Scientist: This site on Prp, the ribosomal processing cysteine protease of Tissierellia bacterium, mixes greasy side chains with polar and acidic ones. A minibinder has to cover the grease without burying polar groups unpaired.

Target: MIKVVFEQEDDYILAFSSKGHAGLAAEGEDIVCAAVSALLFSVVNTLDHYRAMIDLRMSDKGYLRCEIKEGHRDKEIQAILQVAKVGIDSIVQEYSQYISVVVIDRRIMSC

Starting binder: SIRKRLIKMSKRVKSELERLLREVEEEGGPERDRRLLQESLQVIKNSLAPLIPEEEEEEAEEEQ

Predicted complex (target, then binder):
């Protein structure tokens, strides 16, 4: 199962990450994994093109994390991040047995 | 650099999508799978184009 996490503060997305399960031989899982990767990398590429201040971590084992270091509340940056959220939600609608999505509010964990 | 890593990883994702699309077309898989793969391939290709220097495959004359 592919796991995608969006991190928010005050309804503004500031980070997303994905982790795939390469060891599970479920029909269609490799297709969903490739599609999620394409969507999320396209969003990272667009953020980089707009010179967003990003912190990016990648591994060959299917891990990706993108965090906006500064200016995540800019309208343009949020619009780009919303493409990721809307796109992932769309994949979940058709492939719910292969992907789970979690939204975490980081403000809840602080005092 | 981050951009060089992004280009490398994006090309890997593109190649994987091309492989999967060939497999779905050869085996006659579900239409929704083919559609997702085609859309995904276009999305990654479109996002990658602005990052690649156009001169790395340019023939050097366009106005002569």
């Amino acid at each position: 199962m592919i796991k995608v996490v969006f991190e928010q503060e005050d309804d503004y997305i500031l980070a997303f990450s994905s982790k795939g399960h390469a060891g599970l031989a479920a029909e269609g899982e490799d297709i969903v994994c490739a599609a999620v990767s394409a969507l999320l990398f396209s969003v990272v590429n667009t953020l980089d093109h707009y010179r967003a201040m990003i912190d990016l971590r990648m591994s060959d084992k299917g891990y990706l994390r993108c965090e906006i270091k500064e200016g995540h509340r800019d309208k343009e940056i949020q619009a780009i991040l919303q493409v990721a959220k809307v796109g992932i939600d769309s994949i979940v609608q058709e492939y719910s047995q292969y992907i789970s999505v979690v939204v975490i509010d980081r403000r809840i964990m602080s005092c | 650099s981050i951009r060089k890593r992004l280009i490398k990883m994006s090309k890997r994702v593109k190649s994987e999508l091309e492989r999967l699309l060939r497999e779905v077309e050869e085996e006659g898989g579900p239409e929704r799978d083919r559609r997702l793969l085609q859309e995904s391939l276009q999305v990654i290709k479109n996002s990658l184009a602005p990052l690649i220097p156009e001169e790395e495959e340019e023939e050097a004359e366009e106005e002569q």

Colleague: Every complex here is modeled, so the binding outcomes are predictions rather than measurements. Each variant is compared with the incumbent, the best design so far.

Scientist: Take the binder's Leu6 to Gln, Met9 to Phe and Ser10 to Thr in helix 1, with Arg32 to Ala in helix 2.

Colleague: That ranks far lower. Leu6 nestles against target Phe41, Val44, Asp48 and Leu56; glutamine keeps only Val44 and turns to Asn45. Ala32 loses the hydrogen bond to target Glu94's backbone. Phe9's wider reach apparently cannot compensate.

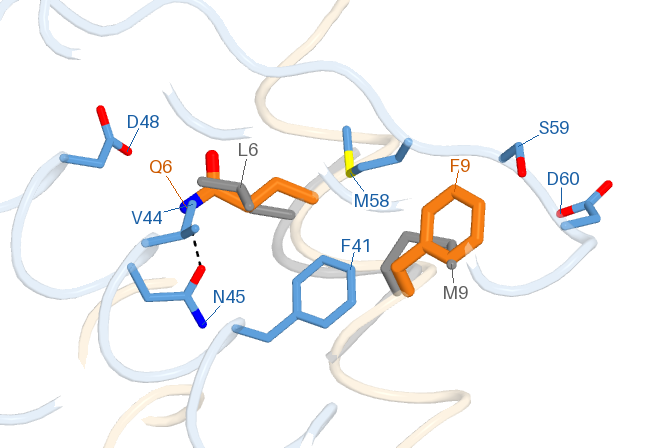
Leu6 to Gln and Met9 to Phe near target Phe41 and Met58, with old side chains gray, new ones orange and target residues blue. Dashes in these pictures mark polar contacts in a single prediction; the text follows the consensus of the predictions, so the two can differ.

Scientist: What about Arg12 to Tyr, Leu17 to Tyr, Ile44 to Val and Leu51 to His, across both helices?

Colleague: Far lower, with no reliable placement of the binder. Tyrosine cannot reproduce Arg12's salt bridge to target Asp60, and may be too bulky where Leu17 meets target Ala34.

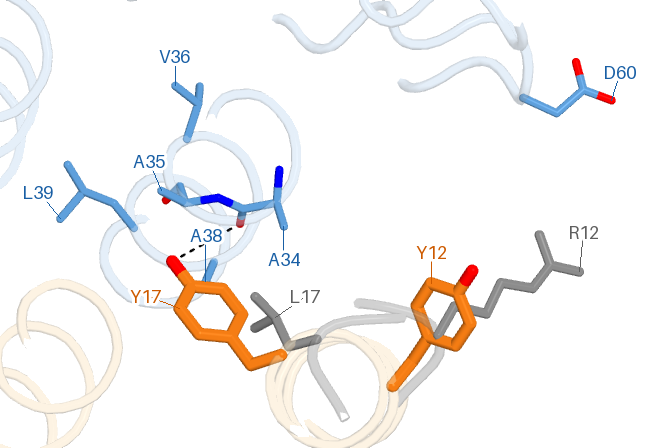
Leu17 to Tyr and Arg12 to Tyr, with target Ala34 and Asp60.

Scientist: And Met9 to Lys, Val13 to Ile, Arg32 to Lys and Lys45 to Gln?

Colleague: This variant ranks higher and becomes the incumbent. Ile13 meets target Ser37, Ala38 and Phe41 as valine does, perhaps filling the space better. Lys9 keeps target Phe41 but loses Met58, Lys32 preserves arginine's contacts, and Gln45 makes no lasting one. Binder Leu51 also gains target His49. No single mutation can take the credit.

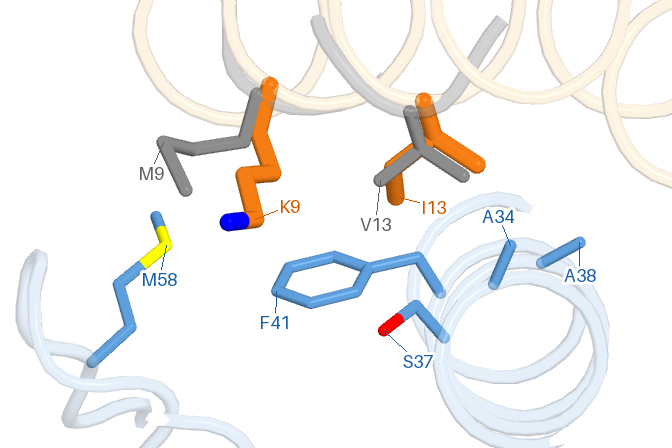
Val13 to Ile and Met9 to Lys, with target Ser37, Ala38, Phe41 and Met58.

Scientist: Suppose Arg5 goes to Phe, Ser10 to Gln, Val24 to Phe and Ser40 to Lys.

Colleague: The ranking drops sharply, and the binding geometry is uncertain. In the incumbent, Ser10 hydrogen-bonds to target Asn45 and Ser40 sits against target Ala35. Longer side chains may not fit such close quarters.

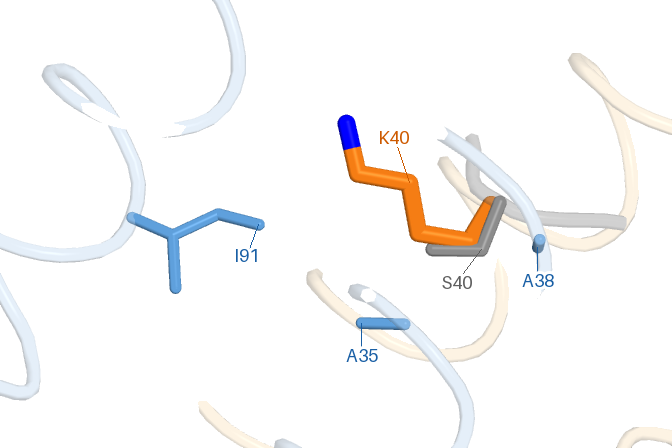
Ser40 to Lys, with target Ala35, Ala38 and Ile91.

Scientist: Within helix 2, how about Lys32 to Arg, Leu36 to Val, Leu37 to Pro and Ser40 to Gln?

Colleague: It ranks far lower, without a dependable docked structure. Proline probably disturbs the helix where Leu37 covers target Ile31, and valine shortens the side chain lying against target Ala35 and Tyr95. Arg32 merely restores the starting residue.

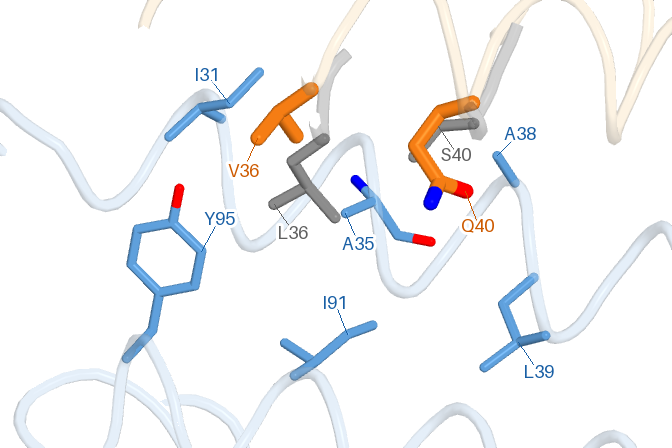
Leu36 to Val and Ser40 to Gln, with target Ala35, Ile91 and Tyr95.

Scientist: Consider Arg3 to Gln, Leu20 to Ile, Asp33 to His and Ile44 to Val.

Colleague: They rank much lower together. Ile44 spans target Ala38, Phe41 and Ser42, whereas valine, a carbon smaller, reaches only Ala38. Gln3 reduces the salt bridge with target Asp48 to a hydrogen bond. Ile20 and His33 keep their partners, but binder Lys32 loses target Glu94.

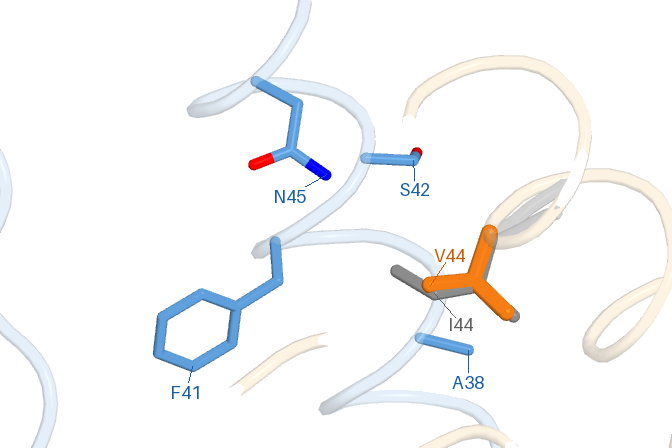
Ile44 to Val, with target Ala38, Phe41 and Ser42.

Scientist: How do Glu16 to Lys, Leu20 to Asn, Asp33 to Asn and Leu48 to Glu fare?

Colleague: The variant ranks far below the incumbent. Asn20 only grazes target Asp30, where leucine makes firm contact, although Lys16 settles against target Ala34. Asn33 still hydrogen-bonds to target Tyr95, and Glu48 stays marginal. Binder Ile44, Ser47 and Pro50 each lose some packing, suggesting that helix 2 sits less snugly.

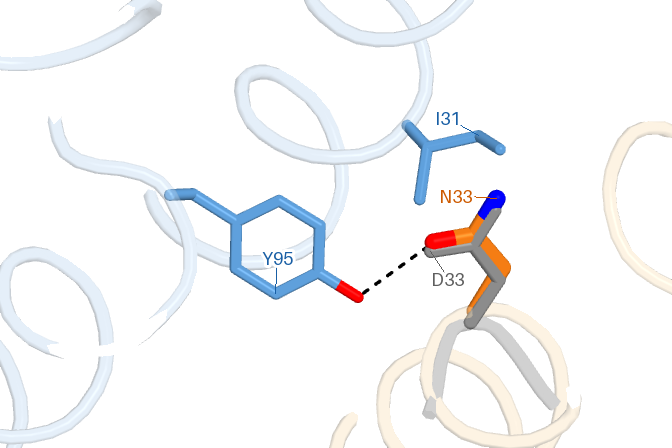
Asp33 to Asn, with target Ile31 and Tyr95.

Scientist: What happens with Leu17 to Glu, Arg35 to Gln, Leu48 to Phe and Leu51 to Ile?

Colleague: It ranks lower. Gln35 gives up a salt bridge to target Glu94, and Ile51 loses leucine's hold on target Asn45 and His49. Glu17 still touches target Ala34, but a carboxylate is a poor partner for a methyl group.

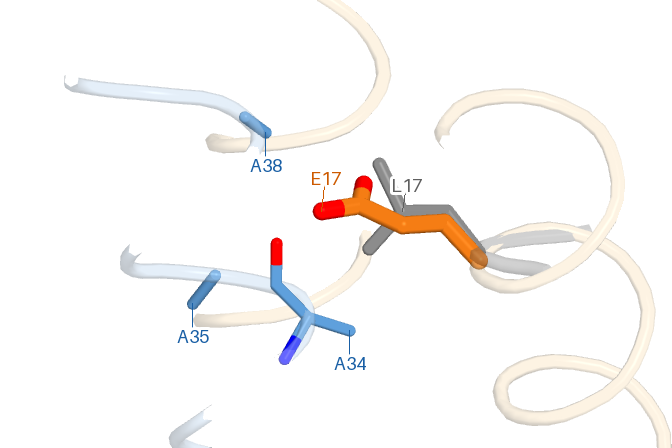
Leu17 to Glu, with target Ala34, Ala35 and Ala38.

Scientist: Take Leu6 to Tyr, Lys9 to Asp, Leu36 to Met and Leu48 to Ser.

Colleague: That lands far lower. Tyr6 touches target Phe41 and Asn45 but abandons Val44, Asp48 and Leu56, as though the ring cannot fit leucine's space. Nearby, binder Arg3 loses its salt bridge and Ser10 its hydrogen bond. Met36 gains target Ile91 and Glu94 without rescuing the variant.

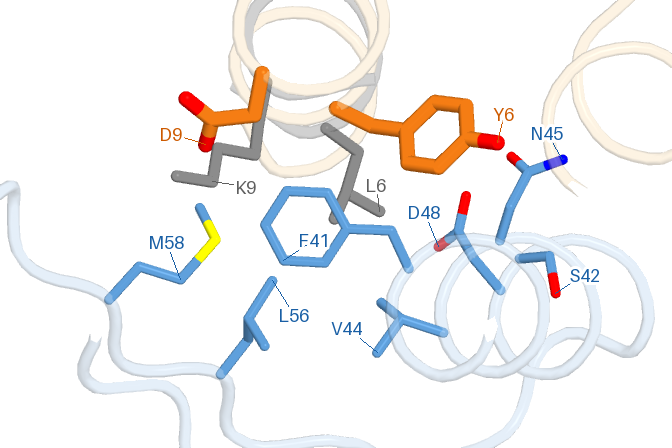
Leu6 to Tyr and Lys9 to Asp, with target Phe41, Val44, Asn45 and Leu56.

Scientist: And Ser15 to Ala, Val43 to Leu, Pro50 to Gly and, in helix 3, Glu56 to Ala?

Colleague: The ranking is about level, so the incumbent stays. Leu43 reaches target Leu39, but binder Ile44 loses target Ser42. Gly50 trades packing against target His49 for a backbone hydrogen bond. Binder positions 15 and 56 have no persistent partner either way.

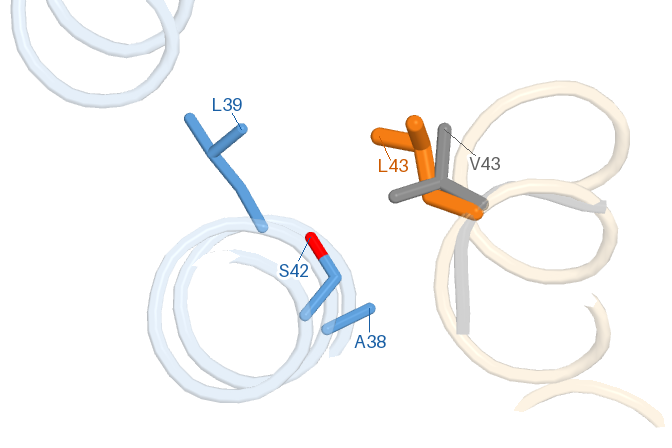
Val43 to Leu, with target Ala38, Leu39 and Ser42.

Scientist: What of Arg3 to Asp, Leu6 to Ile, Ile13 to Lys and Leu36 to Met?

Colleague: This one ranks lower. Asp3 forfeits the salt bridge to target Asp48, whose charge it now shares. Ile6 keeps target Phe41, Val44 and Leu56, exchanging Asp48 for Met58. Lys13 retains isoleucine's neighbors, but bringing a charge onto that mostly nonpolar patch is probably costly.

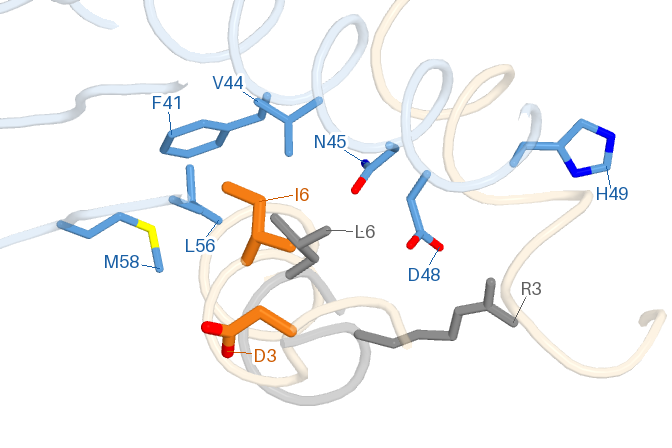
Leu6 to Ile and Arg3 to Asp, with target Phe41, Val44, Asp48 and Leu56.

Scientist: Suppose Ile2 goes to Arg, Lys14 to Val, Val43 to Leu and Glu61 to Ala.

Colleague: It ranks higher and takes over as incumbent. At the start of helix 1, Arg2 keeps isoleucine's packing against target Ile54 and Leu56, adding a salt bridge to Asp48 and a hydrogen bond to Ile54's backbone. Arginine's long stem and charged tip suit that mixed surface. Leu43 again reaches target Leu39, binder Leu20 gains target Ile31, and Val14 and Ala61 stay off the interface. Arg2 is a plausible contributor, though it is not isolated.

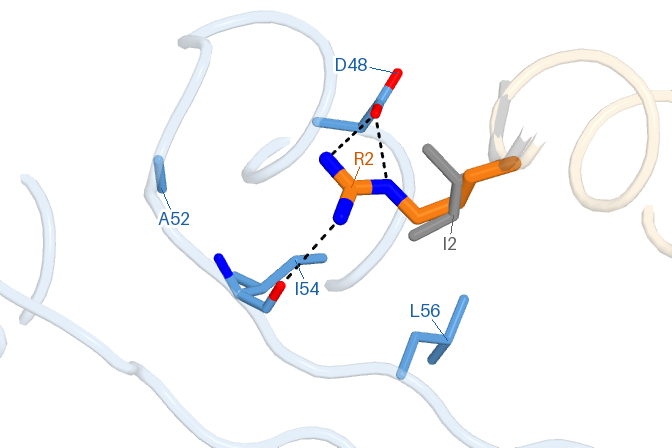
Ile2 to Arg, with target Asp48, Ile54 and Leu56.

Scientist: How about Val24 to Met, Asp33 to Ile, Leu36 to Ala and Leu48 to Tyr?

Colleague: The variant ranks far lower and has no trustworthy fit to the target. Isoleucine cannot make Asp33's side-chain hydrogen bond to target Tyr95, and alanine would cover less of that ring than Leu36 does.

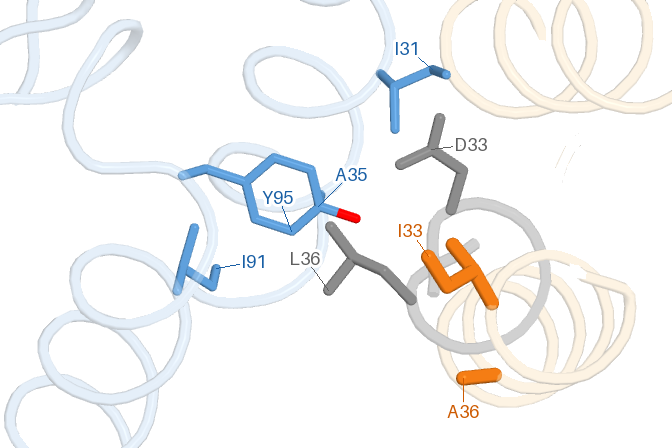
Asp33 to Ile and Leu36 to Ala near target Ile31 and Tyr95, with the variant overlaid on the incumbent's pose.

Scientist: And Arg2 to Glu, Ser10 to Ala, Leu36 to Ala and Ser40 to Thr?

Colleague: Much lower, with the binder's position unresolved. Glu2 would face target Asp48 with a like charge, Ala10 lacks the hydroxyl that bonds to target Asn45, and Ala36 again removes bulk beside target Tyr95. Any of these could matter.

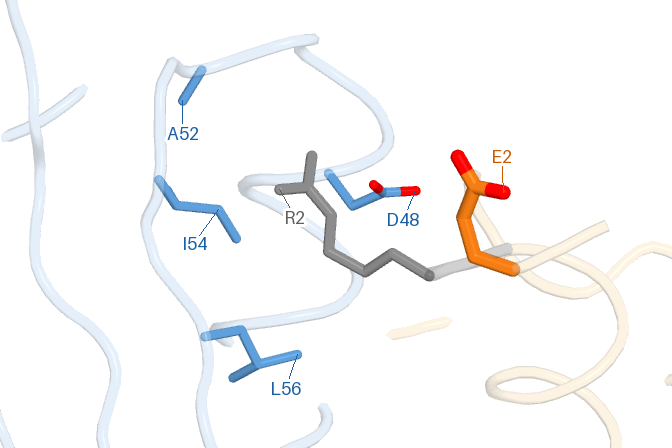
Arg2 to Glu near target Asp48 and Ile54, with the variant overlaid on the incumbent's pose.

Scientist: Consider Arg5 to Tyr, Leu6 to Gln, Leu37 to Lys and Ile44 to Tyr.

Colleague: The ranking falls a long way, and no convincing complex emerges. Gln6 and Lys37 put polar groups where leucines cover target Val44 and Ile31, respectively, while Tyr44 may crowd target Phe41.

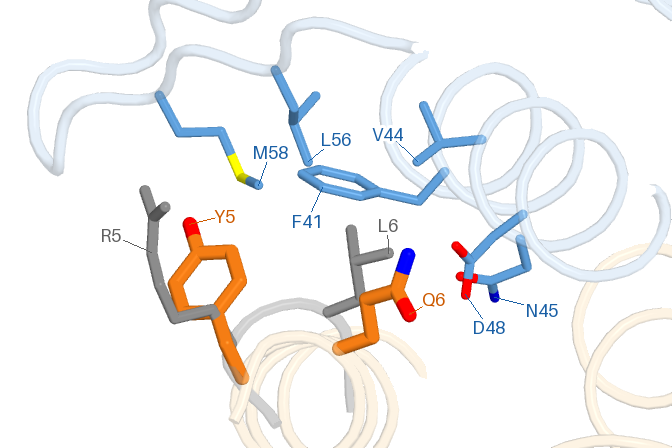
Leu6 to Gln and Arg5 to Tyr, with target Phe41, Val44, Leu56 and Met58.

Scientist: What about Arg5 to Gln, Lys9 to Arg, Arg12 to Tyr and Ser47 to His?

Colleague: That ranks far lower. The binder shifts, with Gln5 losing target Met58 and Tyr12 losing the Asp60 salt bridge, though Arg9 keeps Phe41. Ser47 tucks against target Ser42 and hydrogen-bonds to Asn45, whereas histidine only brushes Val83. Its ring may be too large for serine's spot.

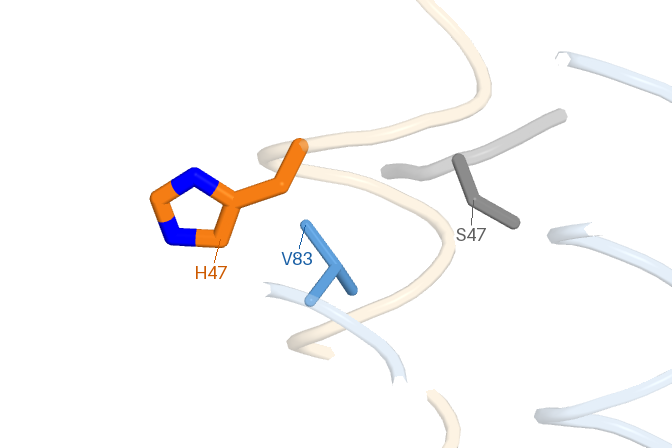
Ser47 to His near target Val83, with the old binder overlaid on the new pose.

Scientist: How do Lys9 to Glu, Ser10 to Asp, Ile44 to Ala and Pro50 to Phe compare?

Colleague: They rank far below the incumbent. Ala44 loses target Phe41 and Ser42 and scarcely reaches Ala38, probably leaving a gap. Glu9, Asp10 and Phe50 keep their partners, but binder Arg12 loses its salt bridge to target Asp60, perhaps distracted by the new acids nearby.

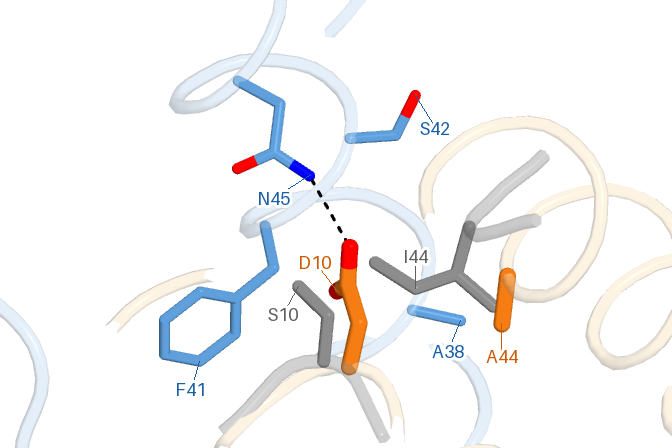
Ile44 to Ala and Ser10 to Asp, with target Ala38, Phe41, Ser42 and Asn45.

Scientist: And Leu6 to Asn, Ile13 to Phe, Leu17 to Glu and Ile44 to Glu?

Colleague: Far lower, with no credible binding arrangement. Leu6, Ile13 and Ile44 all touch target Phe41, so an amide, a bulky ring and a charge together probably spoil that cluster. Glu17 adds another charge beside target Ala34.

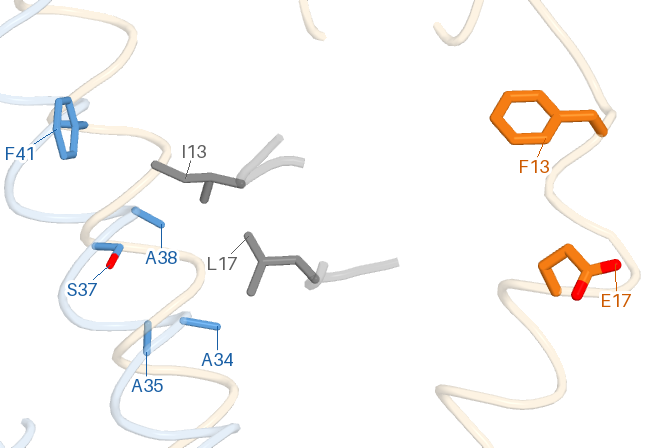
Ile13 to Phe and Leu17 to Glu near target Ala34 and Phe41, with the variant overlaid on the incumbent's pose.

Scientist: Which design is best overall?

Colleague: The incumbent carrying Arg2, Lys9, Ile13, Val14, Lys32, Leu43, Gln45 and Ala61. It ranks higher than the start, and its interface is confidently predicted.

Final binder: SRRKRLIKKSKRIVSELERLLREVEEEGGPEKDRRLLQESLQLIQNSLAPLIPEEEEEEAAEEQ

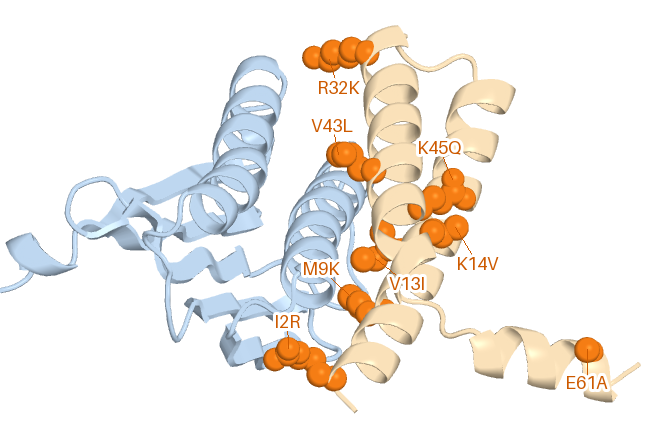
The final complex, with the target pale blue, the binder pale orange and side chains that differ from the start as orange spheres.

Scientist: So what does this target want from a binder?

Colleague: The predictions favor aliphatic side chains around target Phe41: leucine at binder position 6 and isoleucines at 13 and 44. Binder leucines 17, 20, 36 and 37 cover the patch formed by target Ile31, Ala34, Ala35 and Tyr95. Small serines suit binder positions 10 and 47, which bond to target Asn45, and position 40, against Ala35.

At the edges, they favor binder arginines 2 and 3 for target Asp48, Arg12 for target Asp60, and Asp33 bonding to target Tyr95. They disfavor acids facing target Asp48, polar groups or large rings in the greasy core, shrinking binder Leu36 or Ile44, and enlarging those serines. Because mutations come in groups, these preferences are inferred from patterns across variants.